Mutants of a minibinder against a zinc-binding dehydrogenase

The target is a zinc-binding dehydrogenase: MSFVEAAAFPLTFLTAWHALHTRASLEKDETVFVLGASGNLGPAVIQISKYFGAKVIAAVRSEEVGKMVKSWGADEIVLYPKENVSERVKELTNGKGVDVVFESVGEKSFSHSIAMLKPYGRIVVVGATSGEKVSFNLSEFYPKQLAIIGSRMGTKEEFEKVLELVNAGKLKPFVDKVFPLSEAAEAQRRIEEGKHIGKIVLEVP

The starting minibinder is: MEEKGGMYIFRRGNITVYILPNAGFVYVNAPEDDAHMLFPYDEEVKRMFKDLEDLAETMFSVMEERIEELRRR

All structures and outcomes described here come from prediction, not from measurement.

1. The mutant combines Leu20Gln and Ser61Asp. Binder Leu20, on strand 3, rests against target Leu163, Val166 and Asn167, while Ser61, on helix 2, meets target Gln188. If these substitutions are introduced, the predicted verdict for binding is severe impairment. No reliable pose emerges, so any reason is an inference, but a polar glutamine probably suits that largely hydrophobic patch poorly. The starting sequence remains the working design.

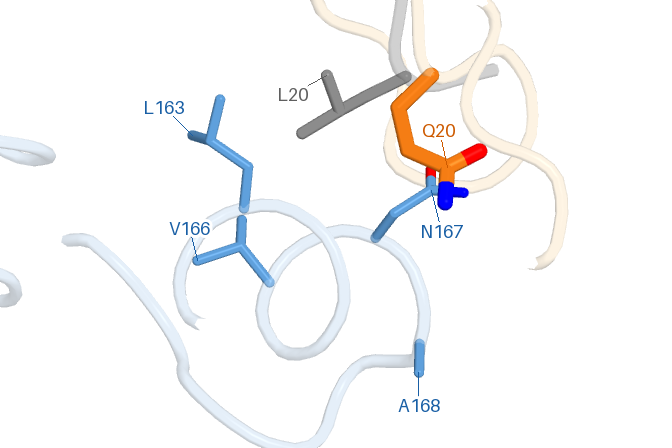
Leu20Gln is overlaid on the earlier pose, with the old side chain gray, the new one orange, and target Leu163, Val166 and Asn167 blue. Here and below, any dashes link polar atoms that lie close in one sampled model; the text counts only contacts that most of the models share.

2. Leu20Tyr changes the same leucine, and Asn22Ala changes a loop residue that lies against target Asn167 and hydrogen-bonds to it through the backbone. The takeaway is that predicted binding deteriorates sharply, and neither substitution is kept. Again the binder cannot be placed with confidence. Tyrosine may be too bulky for the leucine's site, though the loop change could contribute.

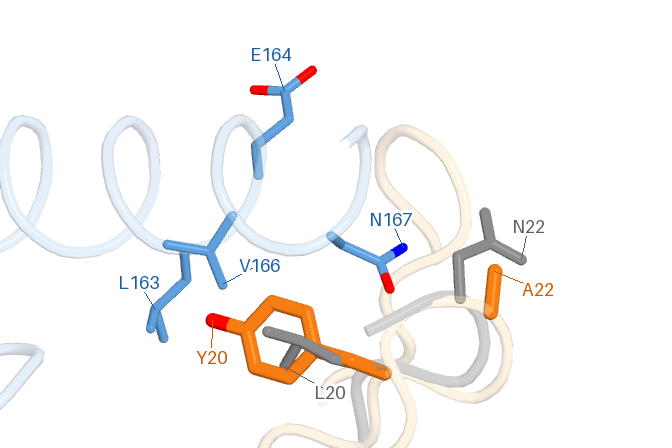
Leu20Tyr and Asn22Ala are overlaid on the earlier pose beside target Leu163, Val166 and Asn167.

3. Leu20Tyr now comes with Leu38Ala, which shortens a strand 5 side chain touching target Ala7, Phe9 and Val175. When both are applied, contact with the target is expected to weaken greatly, so the working design stands. The pose is unresolved, plausibly because two separate hydrophobic patches are disturbed at once.

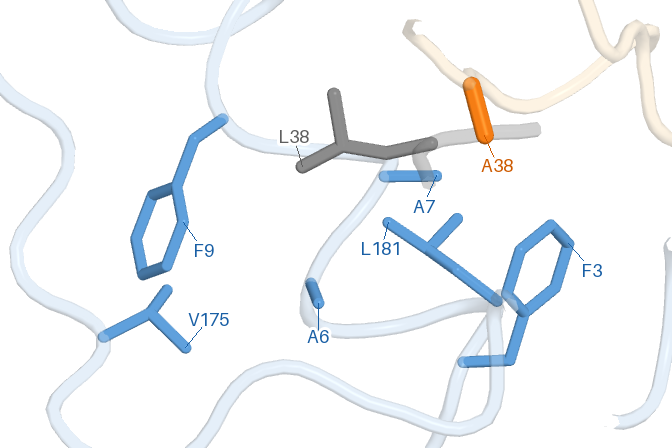
Leu38Ala is shown with target Ala7, Phe9 and Val175.

4. Lys4Gln replaces the strand 1 lysine that forms a salt bridge with target Glu160, and Phe39Ser replaces the strand 5 ring lying on target Leu181 and Ala184. If these go ahead, the working design is predicted to remain the better binder. Gln4 hydrogen-bonds to target Glu164 instead, and Ser39 keeps only Leu181. Binder Phe25 and Phe49 also lose target Val175 and Leu181, respectively. Both the missing charge pair and the reduced hydrophobic cover may matter.

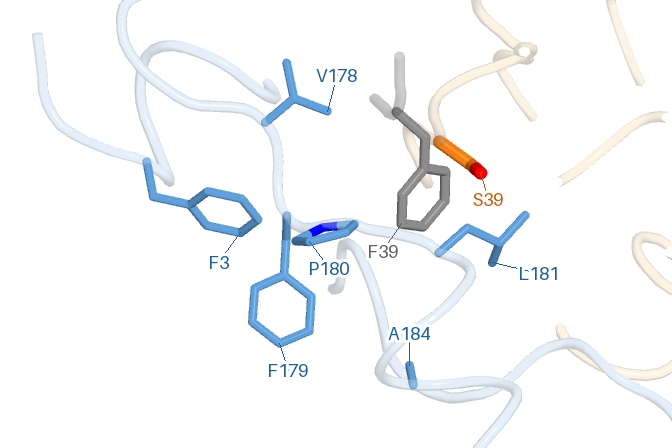
Phe39Ser is shown with target Phe179, Leu181 and Ala184.

5. Asn29Phe alters a strand 4 residue that just grazes target Phe159, and Arg66Gln alters a helix 2 residue with no consistent partner. With these introduced, the predicted verdict is improvement, and this mutant becomes the working design. Phe29 sits against target Leu11 and Phe159. Binder Phe25 trades target Val175 for Phe9 and binder His36 gains target Ala8, while binder Thr58 and Ser61 lose their contacts. Covering hydrophobic surface with the new ring is an attractive explanation, since Gln66 still has no regular partner, but the substitutions are not tested separately.

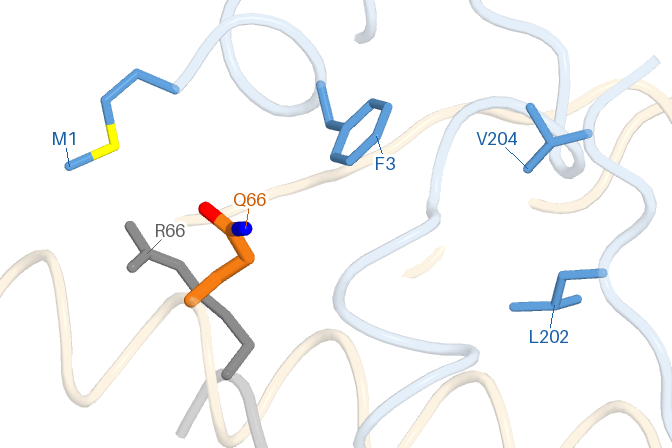
Arg66Gln is shown with target Met1, Phe3, Leu202 and Val204.

6. Pro21Asp and Asn22Tyr change adjacent loop residues at target Asn167, which the proline brushes and the binder's asparagine holds by packing and a backbone hydrogen bond. The takeaway here is that modelled binding deteriorates, and the pair is dropped. Both new residues preserve those contacts, but binder Leu20 comes away from target Leu163. Perhaps the altered loop, without its rigid proline, positions strand 3 less well.

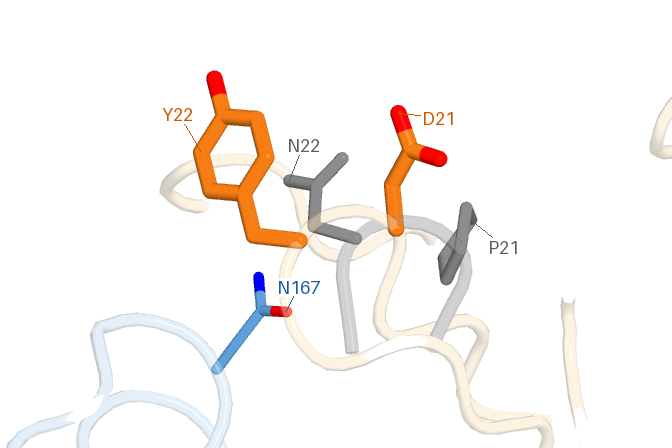
Asn22Tyr and Pro21Asp are shown beside target Asn167.

7. Arg11Met removes a strand 2 charge that pairs with target Glu160 but also lies near the positive Lys156. Leu38Phe enlarges the side chain against target Ala7, Phe9 and Val175. When these are applied, the computed interaction weakens greatly, and neither is retained. Met11 only skims Lys156, and Phe38 keeps Val175 alone. Contacts rearrange elsewhere too, with binder Thr58 and Ser61 returning to the target. The lost salt bridge and a poorly fitting ring are both plausible causes.

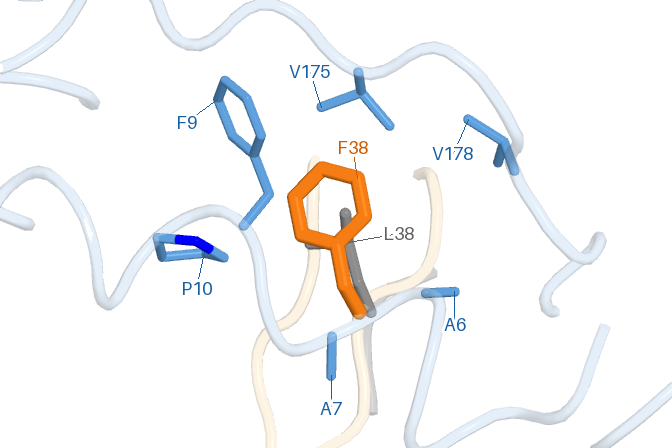
Leu38Phe is shown with target Ala7, Phe9 and Val175.

8. Met7Phe changes a strand 2 residue lying along target Glu160, Leu163 and Glu164, and Met37Ile changes a strand 5 residue touching target Phe3. If both go ahead, the working design is expected to stay much the better binder. The pose moves: Phe7 exchanges Glu160 for target Asn167, Ile37 has no lasting contact, and binder Tyr18 loses its packing and hydrogen bond with Glu160. Flexible methionine may follow the target helix more easily than a rigid ring does, although the loss at Phe3 could also count.

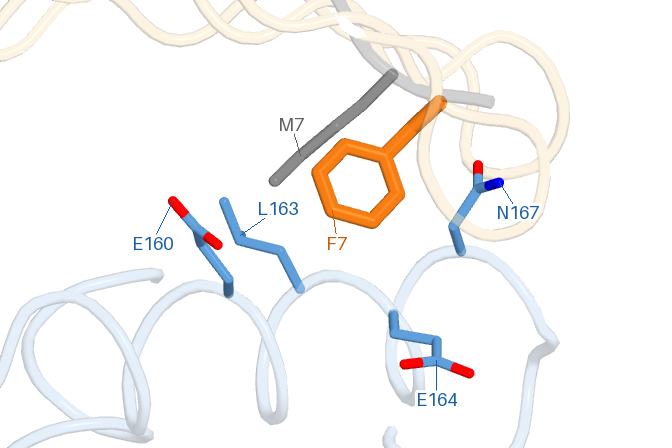
Met7Phe is shown with target Glu160, Leu163, Glu164 and Asn167.

9. Met48Ala trims a helix 1 residue touching target Ser182, and Ser61Glu changes a serine that now has no stable partner. With this pair introduced, the predicted verdict is essentially no change, so the working design is retained. The binder shifts, Ala48 grazes target Ile200, and Glu61 remains unengaged. The methionine's contact seems dispensable. Tolerance of an acid at binder position 61 also hints that Leu20Gln is the larger problem in mutant 1.

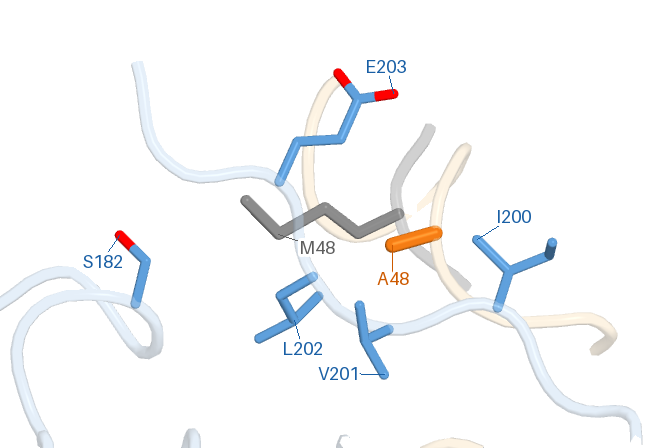
Met48Ala is shown with target Ser182 and Ile200.

10. Ala23Thr enlarges a loop residue that touches target Val166 and makes a backbone hydrogen bond to Asn167. Met59Gln puts an amide where helix 2 meets target Leu181. The takeaway is a decline in predicted binding, and both are discarded. In a shifted pose, Thr23 hydrogen-bonds to the Val166 backbone and leans on Asn167, while Gln59 disengages and binder Phe39 loses Leu181. Added polarity at these sites probably costs useful hydrophobic packing.

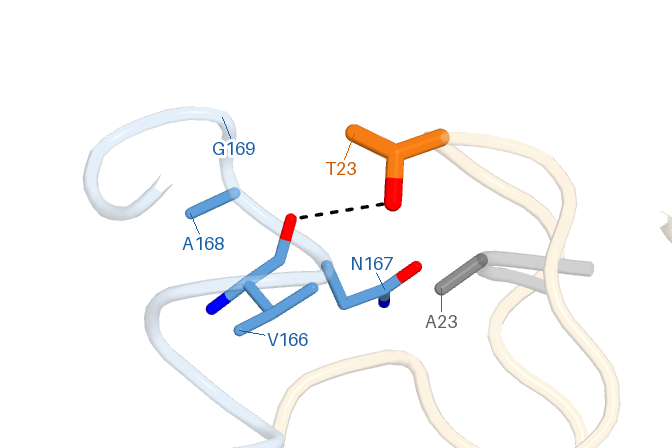
Ala23Thr is shown with target Val166, Asn167, Ala168 and Gly169.

11. Pro40Ala replaces a strand 5 proline resting on target Val178 and Pro180, and Glu65Tyr replaces a helix 2 residue without a regular partner. When these are applied, contact with the target is predicted to strengthen, and the mutant becomes the working design. Binder Ala40 and His36 form main-chain hydrogen bonds with the backbones of target Phe179 and Leu202, respectively, and Tyr65 lies against target Ile191 and Ile197. Binder Phe25 regains target Val175, though binder Met59 leaves target Leu181. Alanine has the backbone NH that proline lacks, which likely helps strand 5 pair with the target, while tyrosine covers hydrophobic surface. Either or both could supply the gain.

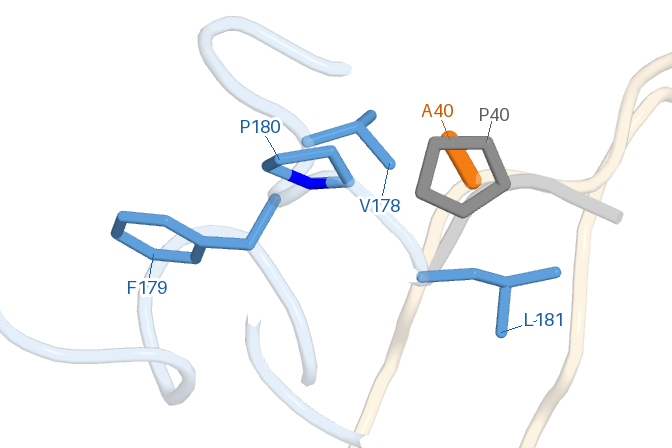
Pro40Ala is shown with target Val178, Phe179, Pro180 and Leu181.

12. Phe29Met replaces the ring on target Leu11, and Phe39Tyr adds a hydroxyl to the ring now nestled among target Phe179, Leu181, Ala184 and Ile200. If these go ahead, the working design keeps its place as the better predicted binder. Met29 touches target Phe159 in place of Leu11, and Tyr39 loses Ile200. Binder Met59 and Gln66 lose target Ala184 and Ile197, respectively. The hydroxyl may be unwelcome in so nonpolar a site, and methionine may be a poor stand-in for the other ring.

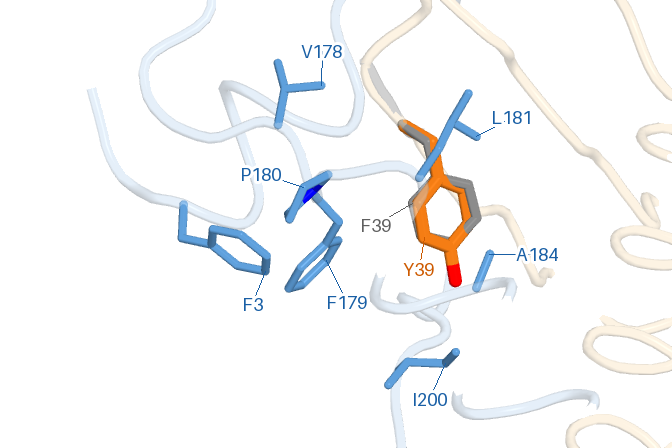
Phe39Tyr is shown with target Phe179, Leu181, Ala184 and Ile200.

13. Tyr27Met changes a strand 4 residue against target Pro10 and Phe159, and Leu70Arg changes a helix 2 residue against target Glu203. If they are introduced, the computed verdict is a large impairment, so neither is carried forward. Met27 keeps both partners, but Arg70 finds none, and binder Asp34 and His36 lose their backbone pairing with target Val204 and Leu202. That fraying may explain the result, though the contacts do not show which substitution causes it.

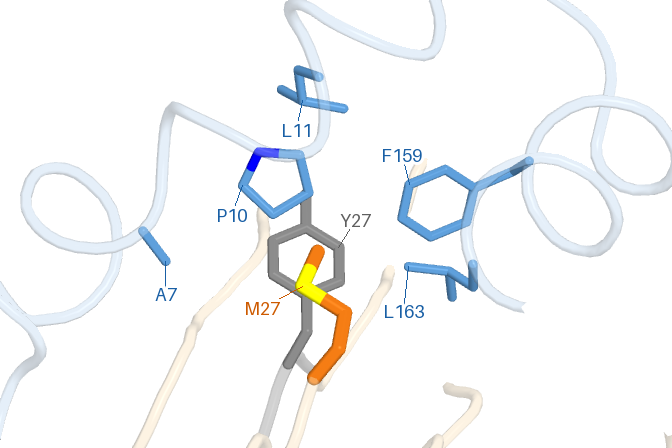
Tyr27Met is shown with target Pro10 and Phe159.

14. Asp34Asn alters a strand 5 residue whose backbone pairs with target Val204, and Leu38Glu alters the leucine now against target Ala6, Ala7 and Phe9. The takeaway is that predicted binding deteriorates badly, leaving the working design unchanged. No dependable pose is found. Placing a carboxylate on a hydrophobic patch seems the likelier cause, since asparagine could still make the backbone bond.

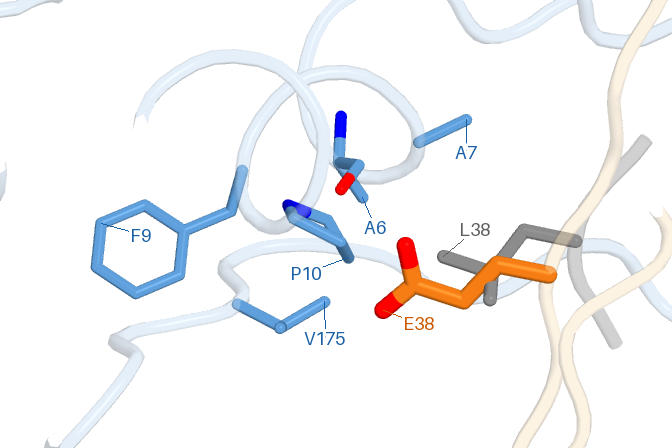
Leu38Glu is shown with target Ala6, Ala7 and Phe9.

15. Tyr18Met replaces a strand 3 ring that contacts target Phe159, Glu160 and Leu163 and hydrogen-bonds to the glutamate. Ala35Val enlarges a strand 5 residue in light contact with target Val201, Leu202 and Val204. When both are applied, the interaction is expected to weaken greatly, and the pair is set aside. Met18 loses Phe159 and the hydrogen bond, Val35 makes no persistent contact, and binder His36, Phe39 and Gln66 each lose some packing. Tyrosine's ring and hydroxyl probably both help, and valine may crowd the paired backbones.

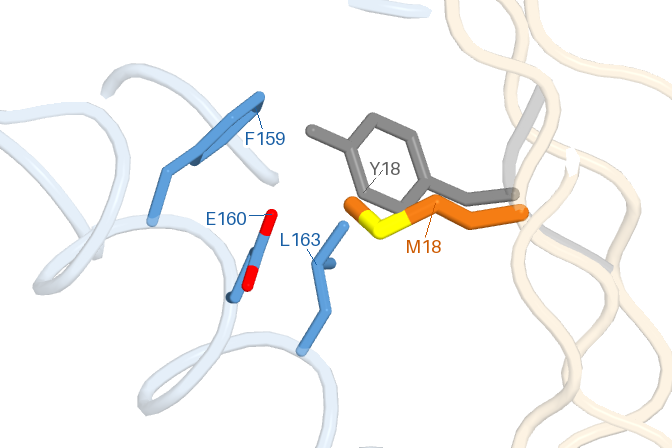
Tyr18Met is shown with target Phe159, Glu160 and Leu163.

16. Phe25Met changes the strand 4 ring on target Phe9, Val175 and Val178, and Met59Gln changes the methionine now on target Ala184. If these go ahead, the working design is predicted to remain by far the better binder. Met25 retains only Phe9, and the backbone pairing with target Leu202 and Val204 disappears. Binder Gln59, Tyr27 and Glu44 gain hydrogen bonds to target Gln188, Ala7 and Ser182, respectively, but these apparently cannot replace the lost packing and pairing.

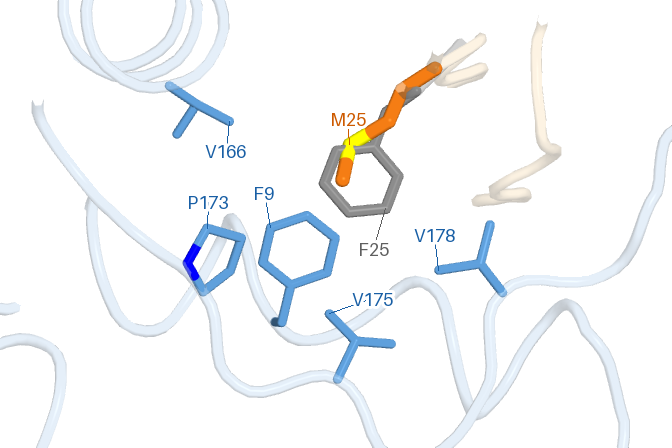
Phe25Met is shown with target Phe9, Val175 and Val178.

The best predicted design is mutant 11, which carries Asn29Phe, Pro40Ala, Glu65Tyr and Arg66Gln: MEEKGGMYIFRRGNITVYILPNAGFVYVFAPEDDAHMLFAYDEEVKRMFKDLEDLAETMFSVMEYQIEELRRR

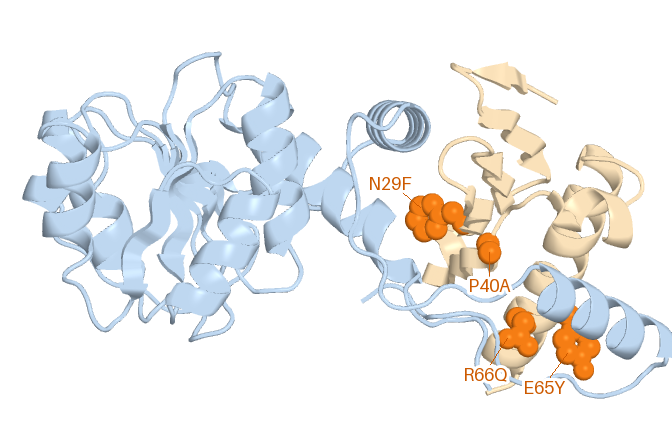
The whole final complex is shown with the target pale blue, the binder pale orange, and side chains that differ from the start as orange spheres.

The predictions favor a binder that lays hydrophobic strand residues across this target and pairs strand 5 with its backbone. Binder Asp34, His36 and Ala40 bond to the main chain of target Val204, Leu202 and Phe179, so position 40 appears best served by a residue with a free NH. In between, binder position 38 favors leucine against target Ala6, Ala7 and Phe9: mutants carrying alanine, phenylalanine or glutamate there all fare far worse. Position 39 favors phenylalanine over serine or tyrosine.

The preferred design also has aromatic rings at binder positions 18, 25, 27 and 29, around target Phe9, Pro10, Leu11 and Phe159. Along the target helix from Glu160 to Asn167, it keeps binder Met7, Leu20 and a small Ala23, with binder Lys4, Arg11 and Tyr18 engaging Glu160. On helix 2, Met59 and Leu70 provide packing, Tyr65 covers target Ile191 and Ile197, and Gln66 ends up hydrogen-bonding to the backbone of target Gly198, Ile200 and Val201. Binder positions 48 and 61 look more permissive.

Because every mutant carries two substitutions, these individual preferences are inferences. Taken together, the predictions argue against putting polar groups on the hydrophobic patches, forcing rings into sites held by leucine or methionine, giving up the salt bridges to target Glu160, or loosening the backbone pairing.